# Designing a nanobody against a bacterial toxin

The nanobody in this study covers one face of a helix on a bacterial toxin, together with a neighbouring strand and nearby loops. Every structure and binding effect described here is computed rather than measured.

The toxin target has this sequence: MPRFHLTRAAADDLTAIFLEGIEQFGLPQADAYHEGLSAIFAFLADYPHAARLREEISPPVRVHPYKAHLVIYDVGNEGEVIILRVRHGREDWTSSNYDG

The starting binder has this sequence: QVQLQESGGGLVQPGGSLRLSCAASGFTFGTLYSSWVRQAPGEGREWVSVIFGSDGATYYVDSVKGRFTIARDNVKNTLYLLMDSLKSDDTAVYYCAKRYFGSSGVSLLYWGQGTQVTVSS

Residues are numbered sequentially along each chain, not by an antibody scheme. Each variant is made from the best design so far, the incumbent, and compared with it.

1. Could V50I with A57V cost the binder some of its grip on the target? Yes, the predicted grip loosens sharply. In the binder's CDR2, Val50 rests against target Phe43, while Ala57 only grazes target Tyr66. Both changes add bulk, but the variant has no reliable modelled position, and this pairing cannot assign the loss to either one.

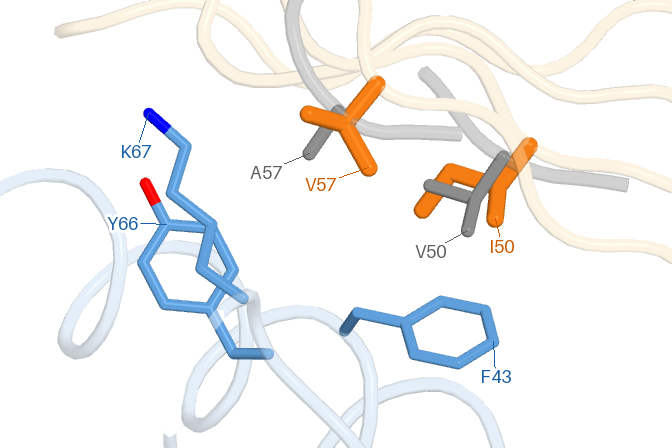
V50I and A57V are shown with target Phe43, Tyr66 and Lys67, with old side chains gray, new ones orange and target residues blue. Each close-up shows one of several predicted models, with close polar atoms joined by dashes; the text follows the consensus of the predictions, so the two can differ.

2. Does S107V give this binder better affinity than the incumbent has? No, predicted affinity is much poorer. Binder Ser107 in CDR3 only brushes target Met1 and Pro2, and the valine variant cannot be placed with confidence. Such faint contacts do not explain so large a loss.

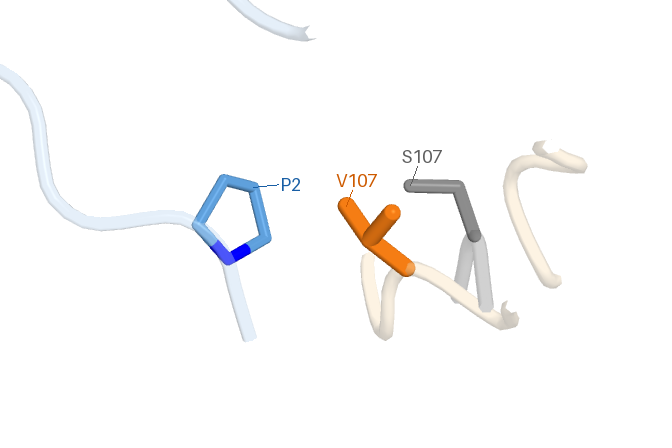
S107V is shown with target Pro2.

3. Would you expect Y59V to help this binder engage the target? No, it is predicted to hinder engagement severely. Binder Tyr59 in CDR2 lies along target His64, Pro65 and Tyr66 and hydrogen-bonds to the backbone of Lys67. Valine, which yields no dependable pose, lacks the hydroxyl and is probably too short to cover this strand.

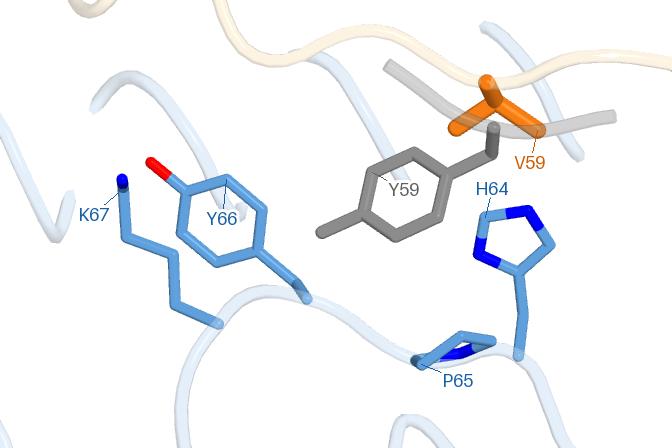
Y59V is shown with target His64, Pro65, Tyr66 and Lys67.

4. Is the effect of F29L with G102T on affinity positive, negative, or null? The predicted effect is positive, and both changes are carried forward. Neither binder position, 29 in CDR1 or 102 in CDR3, touches the target consistently before or after. The contacts do not explain the gain, and neither change can take sole credit.

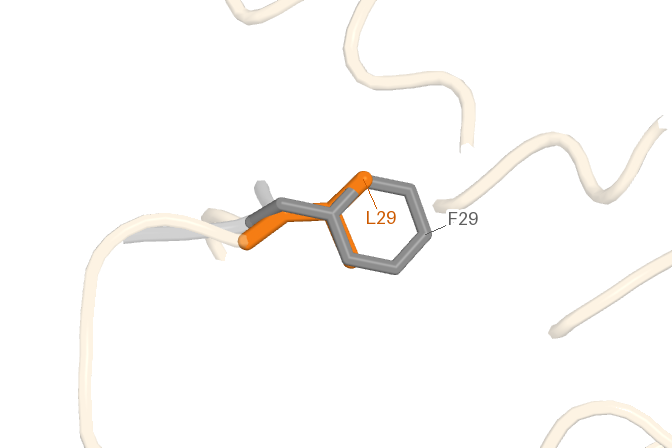
F29L is shown, with no target residue near enough to draw.

5. Could V50I alone cost the binder some of its grip? Yes, the modelled grip loosens greatly. Binder Val50 sits against target Phe43, whereas the isoleucine variant finds no convincing placement. Isoleucine is just as suited to a hydrophobic contact, so its extra carbon may be hard to fit among the incumbent's present side chains.

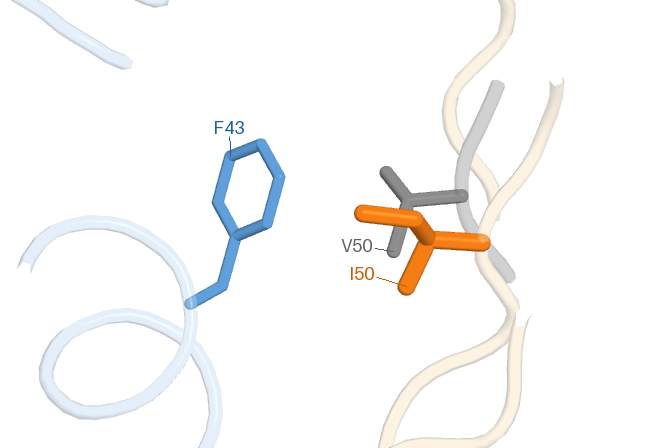
V50I is shown with target Phe43.

6. Does Y33K give better affinity than the incumbent has? No, computed affinity is far poorer. Binder Tyr33 in CDR1 nestles against target Phe43, Asp46 and Tyr47 and hydrogen-bonds to Asp46. Lysine could in principle pair with that aspartate, yet no trustworthy complex emerges, suggesting that a positive charge cannot replace the ring and its hydroxyl.

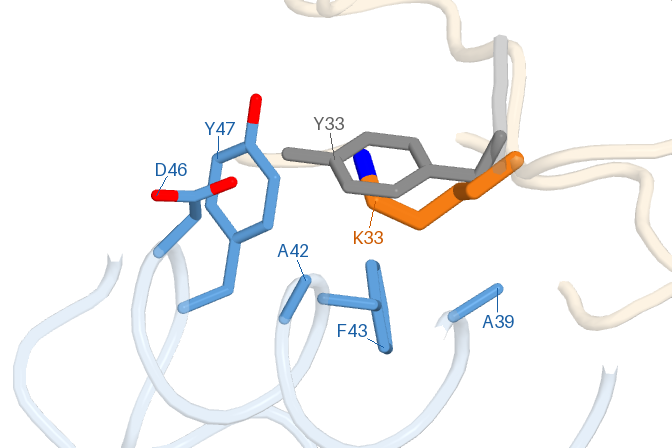
Y33K is overlaid on the earlier design's pose, with target Ala39, Ala42, Phe43, Asp46 and Tyr47.

7. Would you expect D55T to help the binder engage the target? No, the prediction is much weaker engagement. Binder Asp55 in CDR2 forms a hydrogen bond with target Tyr66 and a salt bridge with target Lys67. Neutral threonine cannot make that bridge, a plausible reason for the loss, though its own contacts are uncertain.

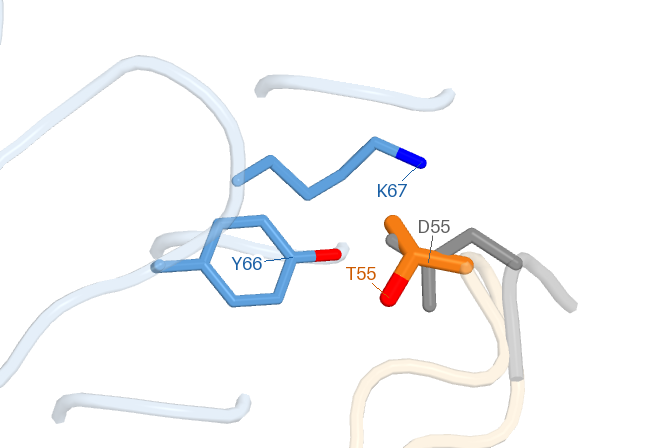
D55T is overlaid on the earlier design's pose, with target Tyr66 and Lys67.

8. Is the effect of D55E on affinity positive, negative, or null? It is predicted to be negative, though less so than with threonine. Glutamate keeps the charge but is one carbon longer, and the variant's placement is again unreliable. The bonds to target Tyr66 and Lys67 seem to depend on aspartate's length as well as its charge.

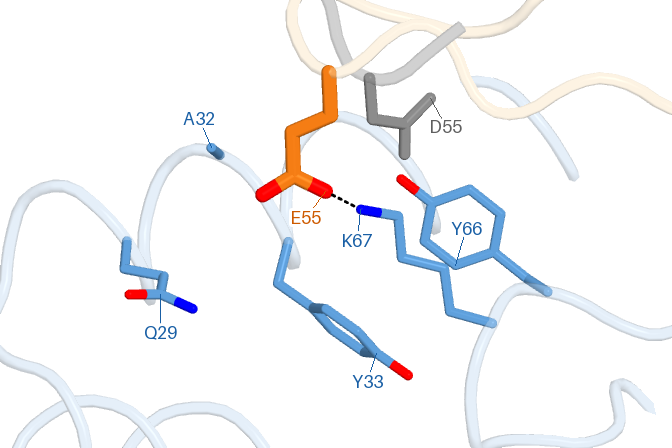
D55E is shown with the target's Gln29, Ala32, Tyr33, Tyr66 and Lys67.

9. Could Y33W with V50W cost the binder some of its grip? Yes, the predicted grip loosens drastically. Binder Tyr33 and Val50 both meet target Phe43, and with two tryptophans there the binding arrangement is unresolved. Crowding is a reasonable guess, but the two effects cannot be separated.

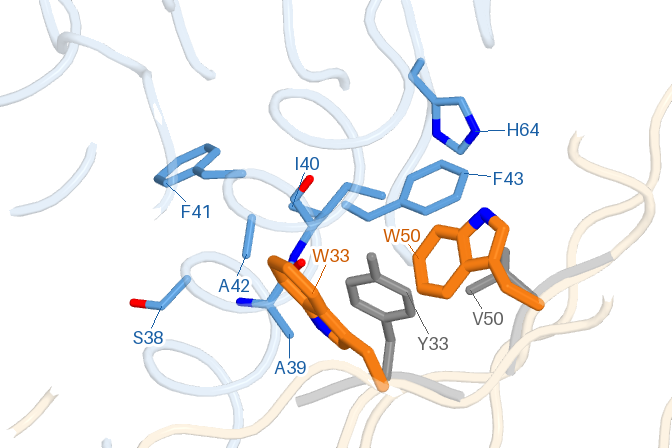
Y33W and V50W are overlaid on the earlier design's pose, with target Ser38 through Phe43 and His64.

10. Does Y33N give better affinity than the incumbent has? No, predicted affinity falls steeply. Asparagine can form hydrogen bonds but offers little of the surface that binder Tyr33 lays against target Phe43 and Tyr47, and no credible pose results. Together with the lysine variant, this suggests that polar chemistry alone is insufficient here.

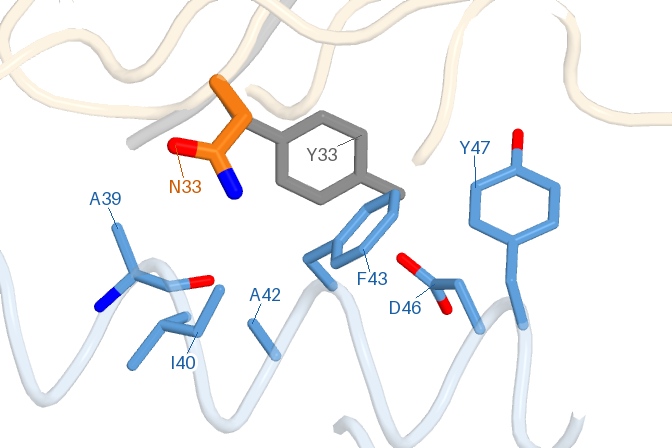
Y33N is overlaid on the earlier design's pose, with target Ala39, Ile40, Ala42, Phe43, Asp46 and Tyr47.

11. Would you expect F52Y to help the binder engage the target? No, modelled engagement seems about the same, so the incumbent stays. Binder Phe52 in CDR2 contacts target Ala39, Ile40, Phe43 and Tyr66. Tyrosine keeps the first three and trades the last for a hydrogen bond to target His64, while binder Tyr33 picks up target Ala42. The gains and losses apparently cancel.

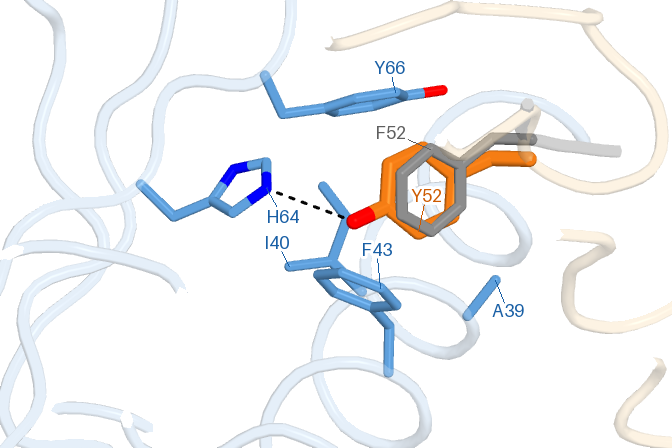
F52Y is shown with target Ala39, Ile40, Phe43, His64 and Tyr66.

12. Is the effect of F52I on affinity positive, negative, or null? The computed effect is strongly positive, and this variant becomes the incumbent. Binder Ile52 keeps target Ala39 and Ile40, gives up Phe43 and Tyr66, and adds Gly36. Binder Ser54 now touches target Ala32 and hydrogen-bonds to its backbone. Binder Tyr33 shifts its packing from target Asp46 to Ala42, and binder Leu32 leaves target Ala39. The smaller, branched side chain may let CDR2 settle more snugly along the helix.

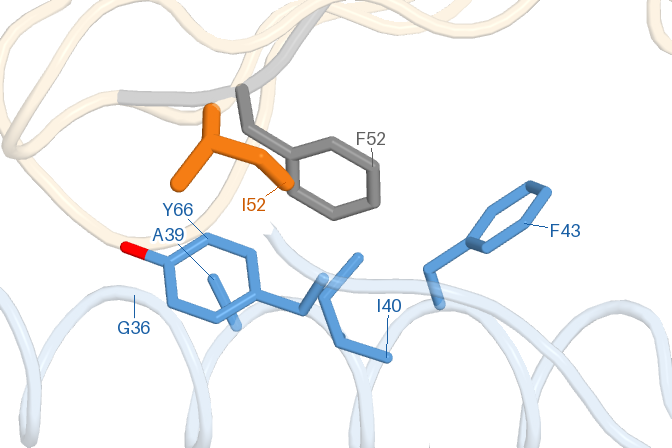
F52I is shown with target Gly36, Ala39, Ile40, Phe43 and Tyr66.

13. Could V50I cost this new incumbent some of its grip? No, the predicted grip tightens, and the change is kept. Binder Ile50 leans on target Phe43, as valine does. The same change is very damaging alongside binder Phe52, so removing that ring probably frees room near target Phe43. A change rejected in one setting can be worth retesting once a neighbour differs.

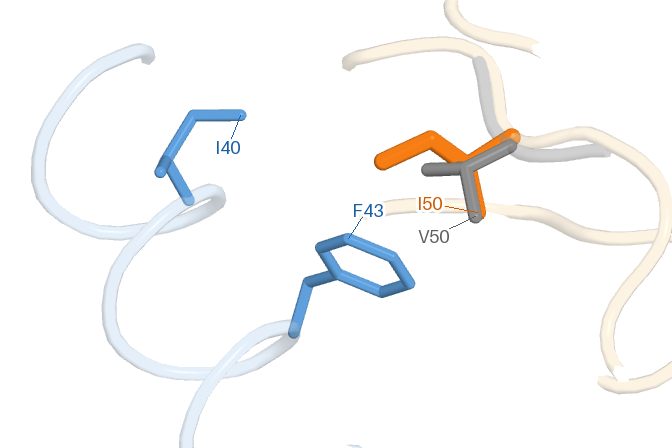
V50I is shown with target Ile40 and Phe43.

14. Does V106Y give better affinity than the incumbent has? No, predicted affinity is about equal, and valine stays. Although binder Val106 in CDR3 touches target Met1 in the starting design, it has no lasting contact in the incumbent. Tyrosine makes none either, so its larger surface appears to go unused.

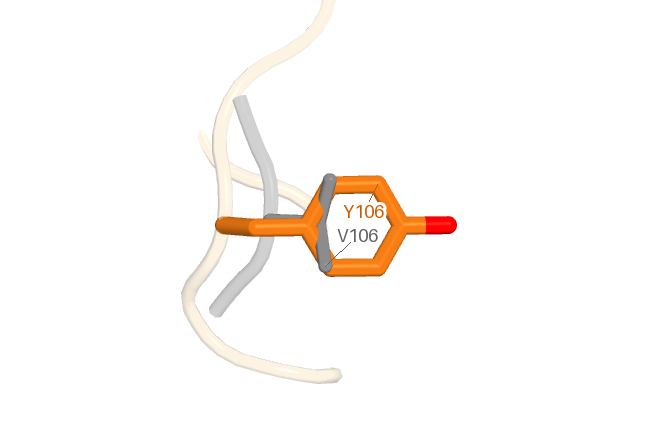
V106Y is shown, with no target residue near enough to draw.

15. Would you expect I52F with D55E to help the binder engage the target? No, the pair is predicted to hinder engagement badly. In the incumbent, binder Ile52 meets target Ala39 and Ile40, and binder Asp55 holds target Tyr66 and Lys67. The variant has no well-defined position. It reunites binder Phe52 with Ile50 and lengthens the acid, each unfavorable earlier, so both changes may contribute.

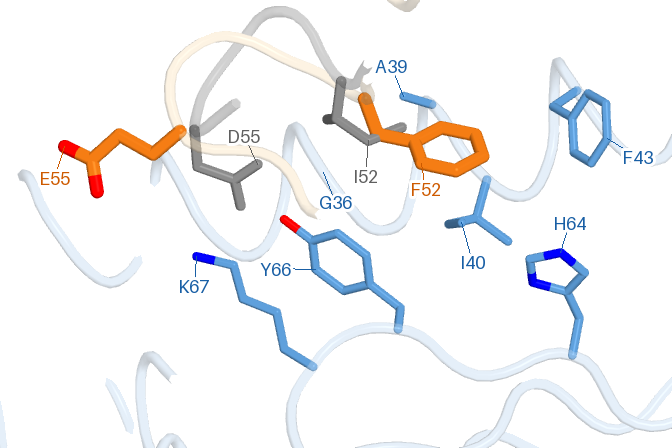
I52F and D55E are shown with target Gly36, Ala39, Ile40, Phe43, His64, Tyr66 and Lys67.

16. Is the effect of L109I on affinity positive, negative, or null? The modelled effect is roughly null, and leucine stays. Binder Leu109 in CDR3 skims target Asp46 and Tyr47, while isoleucine skims only Asp46. Swapping similar side chains at so marginal a contact seems to matter little.

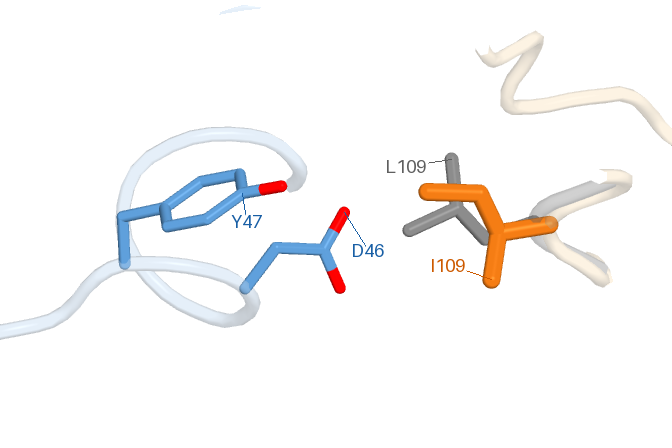
L109I is shown with target Asp46 and Tyr47.

The best design overall is variant 13, which carries F29L, V50I, F52I and G102T. It is predicted to bind far better than the starting design, and its interface is modelled with confidence.

Its sequence is: QVQLQESGGGLVQPGGSLRLSCAASGFTLGTLYSSWVRQAPGEGREWVSIIIGSDGATYYVDSVKGRFTIARDNVKNTLYLLMDSLKSDDTAVYYCAKRYFTSSGVSLLYWGQGTQVTVSS

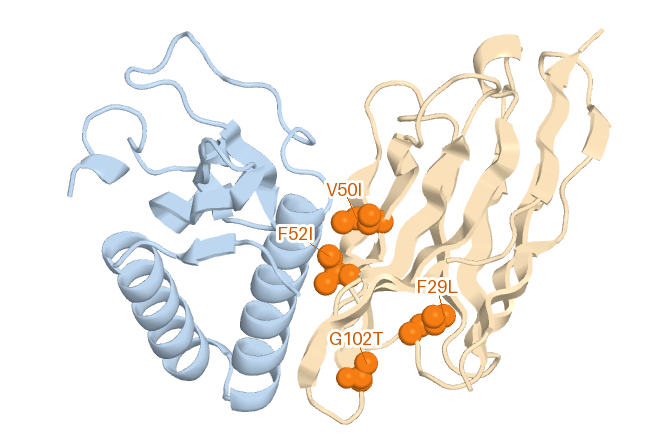
The final complex is shown with the target pale blue, the binder pale orange and the side chains that differ from the start as orange spheres.

The predictions favor a binder that surrounds target Phe43 with well-fitted aromatic and hydrophobic side chains: Tyr33, framework Trp47 and Ile50. At binder position 52 they favor compact, branched isoleucine over a ring, facing target Ala39 and Ile40, with binder Ser54 hydrogen-bonding to the target backbone at Ala32 and Gly36. Binder Tyr59 supplies a broad ring to cover target Ile40 and the strand from His64 to Tyr66.

Polar contacts flank this core. The short acid of binder Asp55 suits target Tyr66 and Lys67, while target Asp46 takes a hydrogen bond from binder Tyr33 and a salt bridge from binder Arg99. The roles of binder Trp47, Ser54 and Arg99 rest on modelled contacts alone, since no variant alters them.

The predictions argue against replacing binder Tyr33 with lysine or asparagine, shrinking Tyr59 to valine, and neutralizing or lengthening Asp55. They also disfavor a binder with Ile50 beside Phe52, tryptophans at both 33 and 50, or, for reasons the contacts leave open, valine at 107.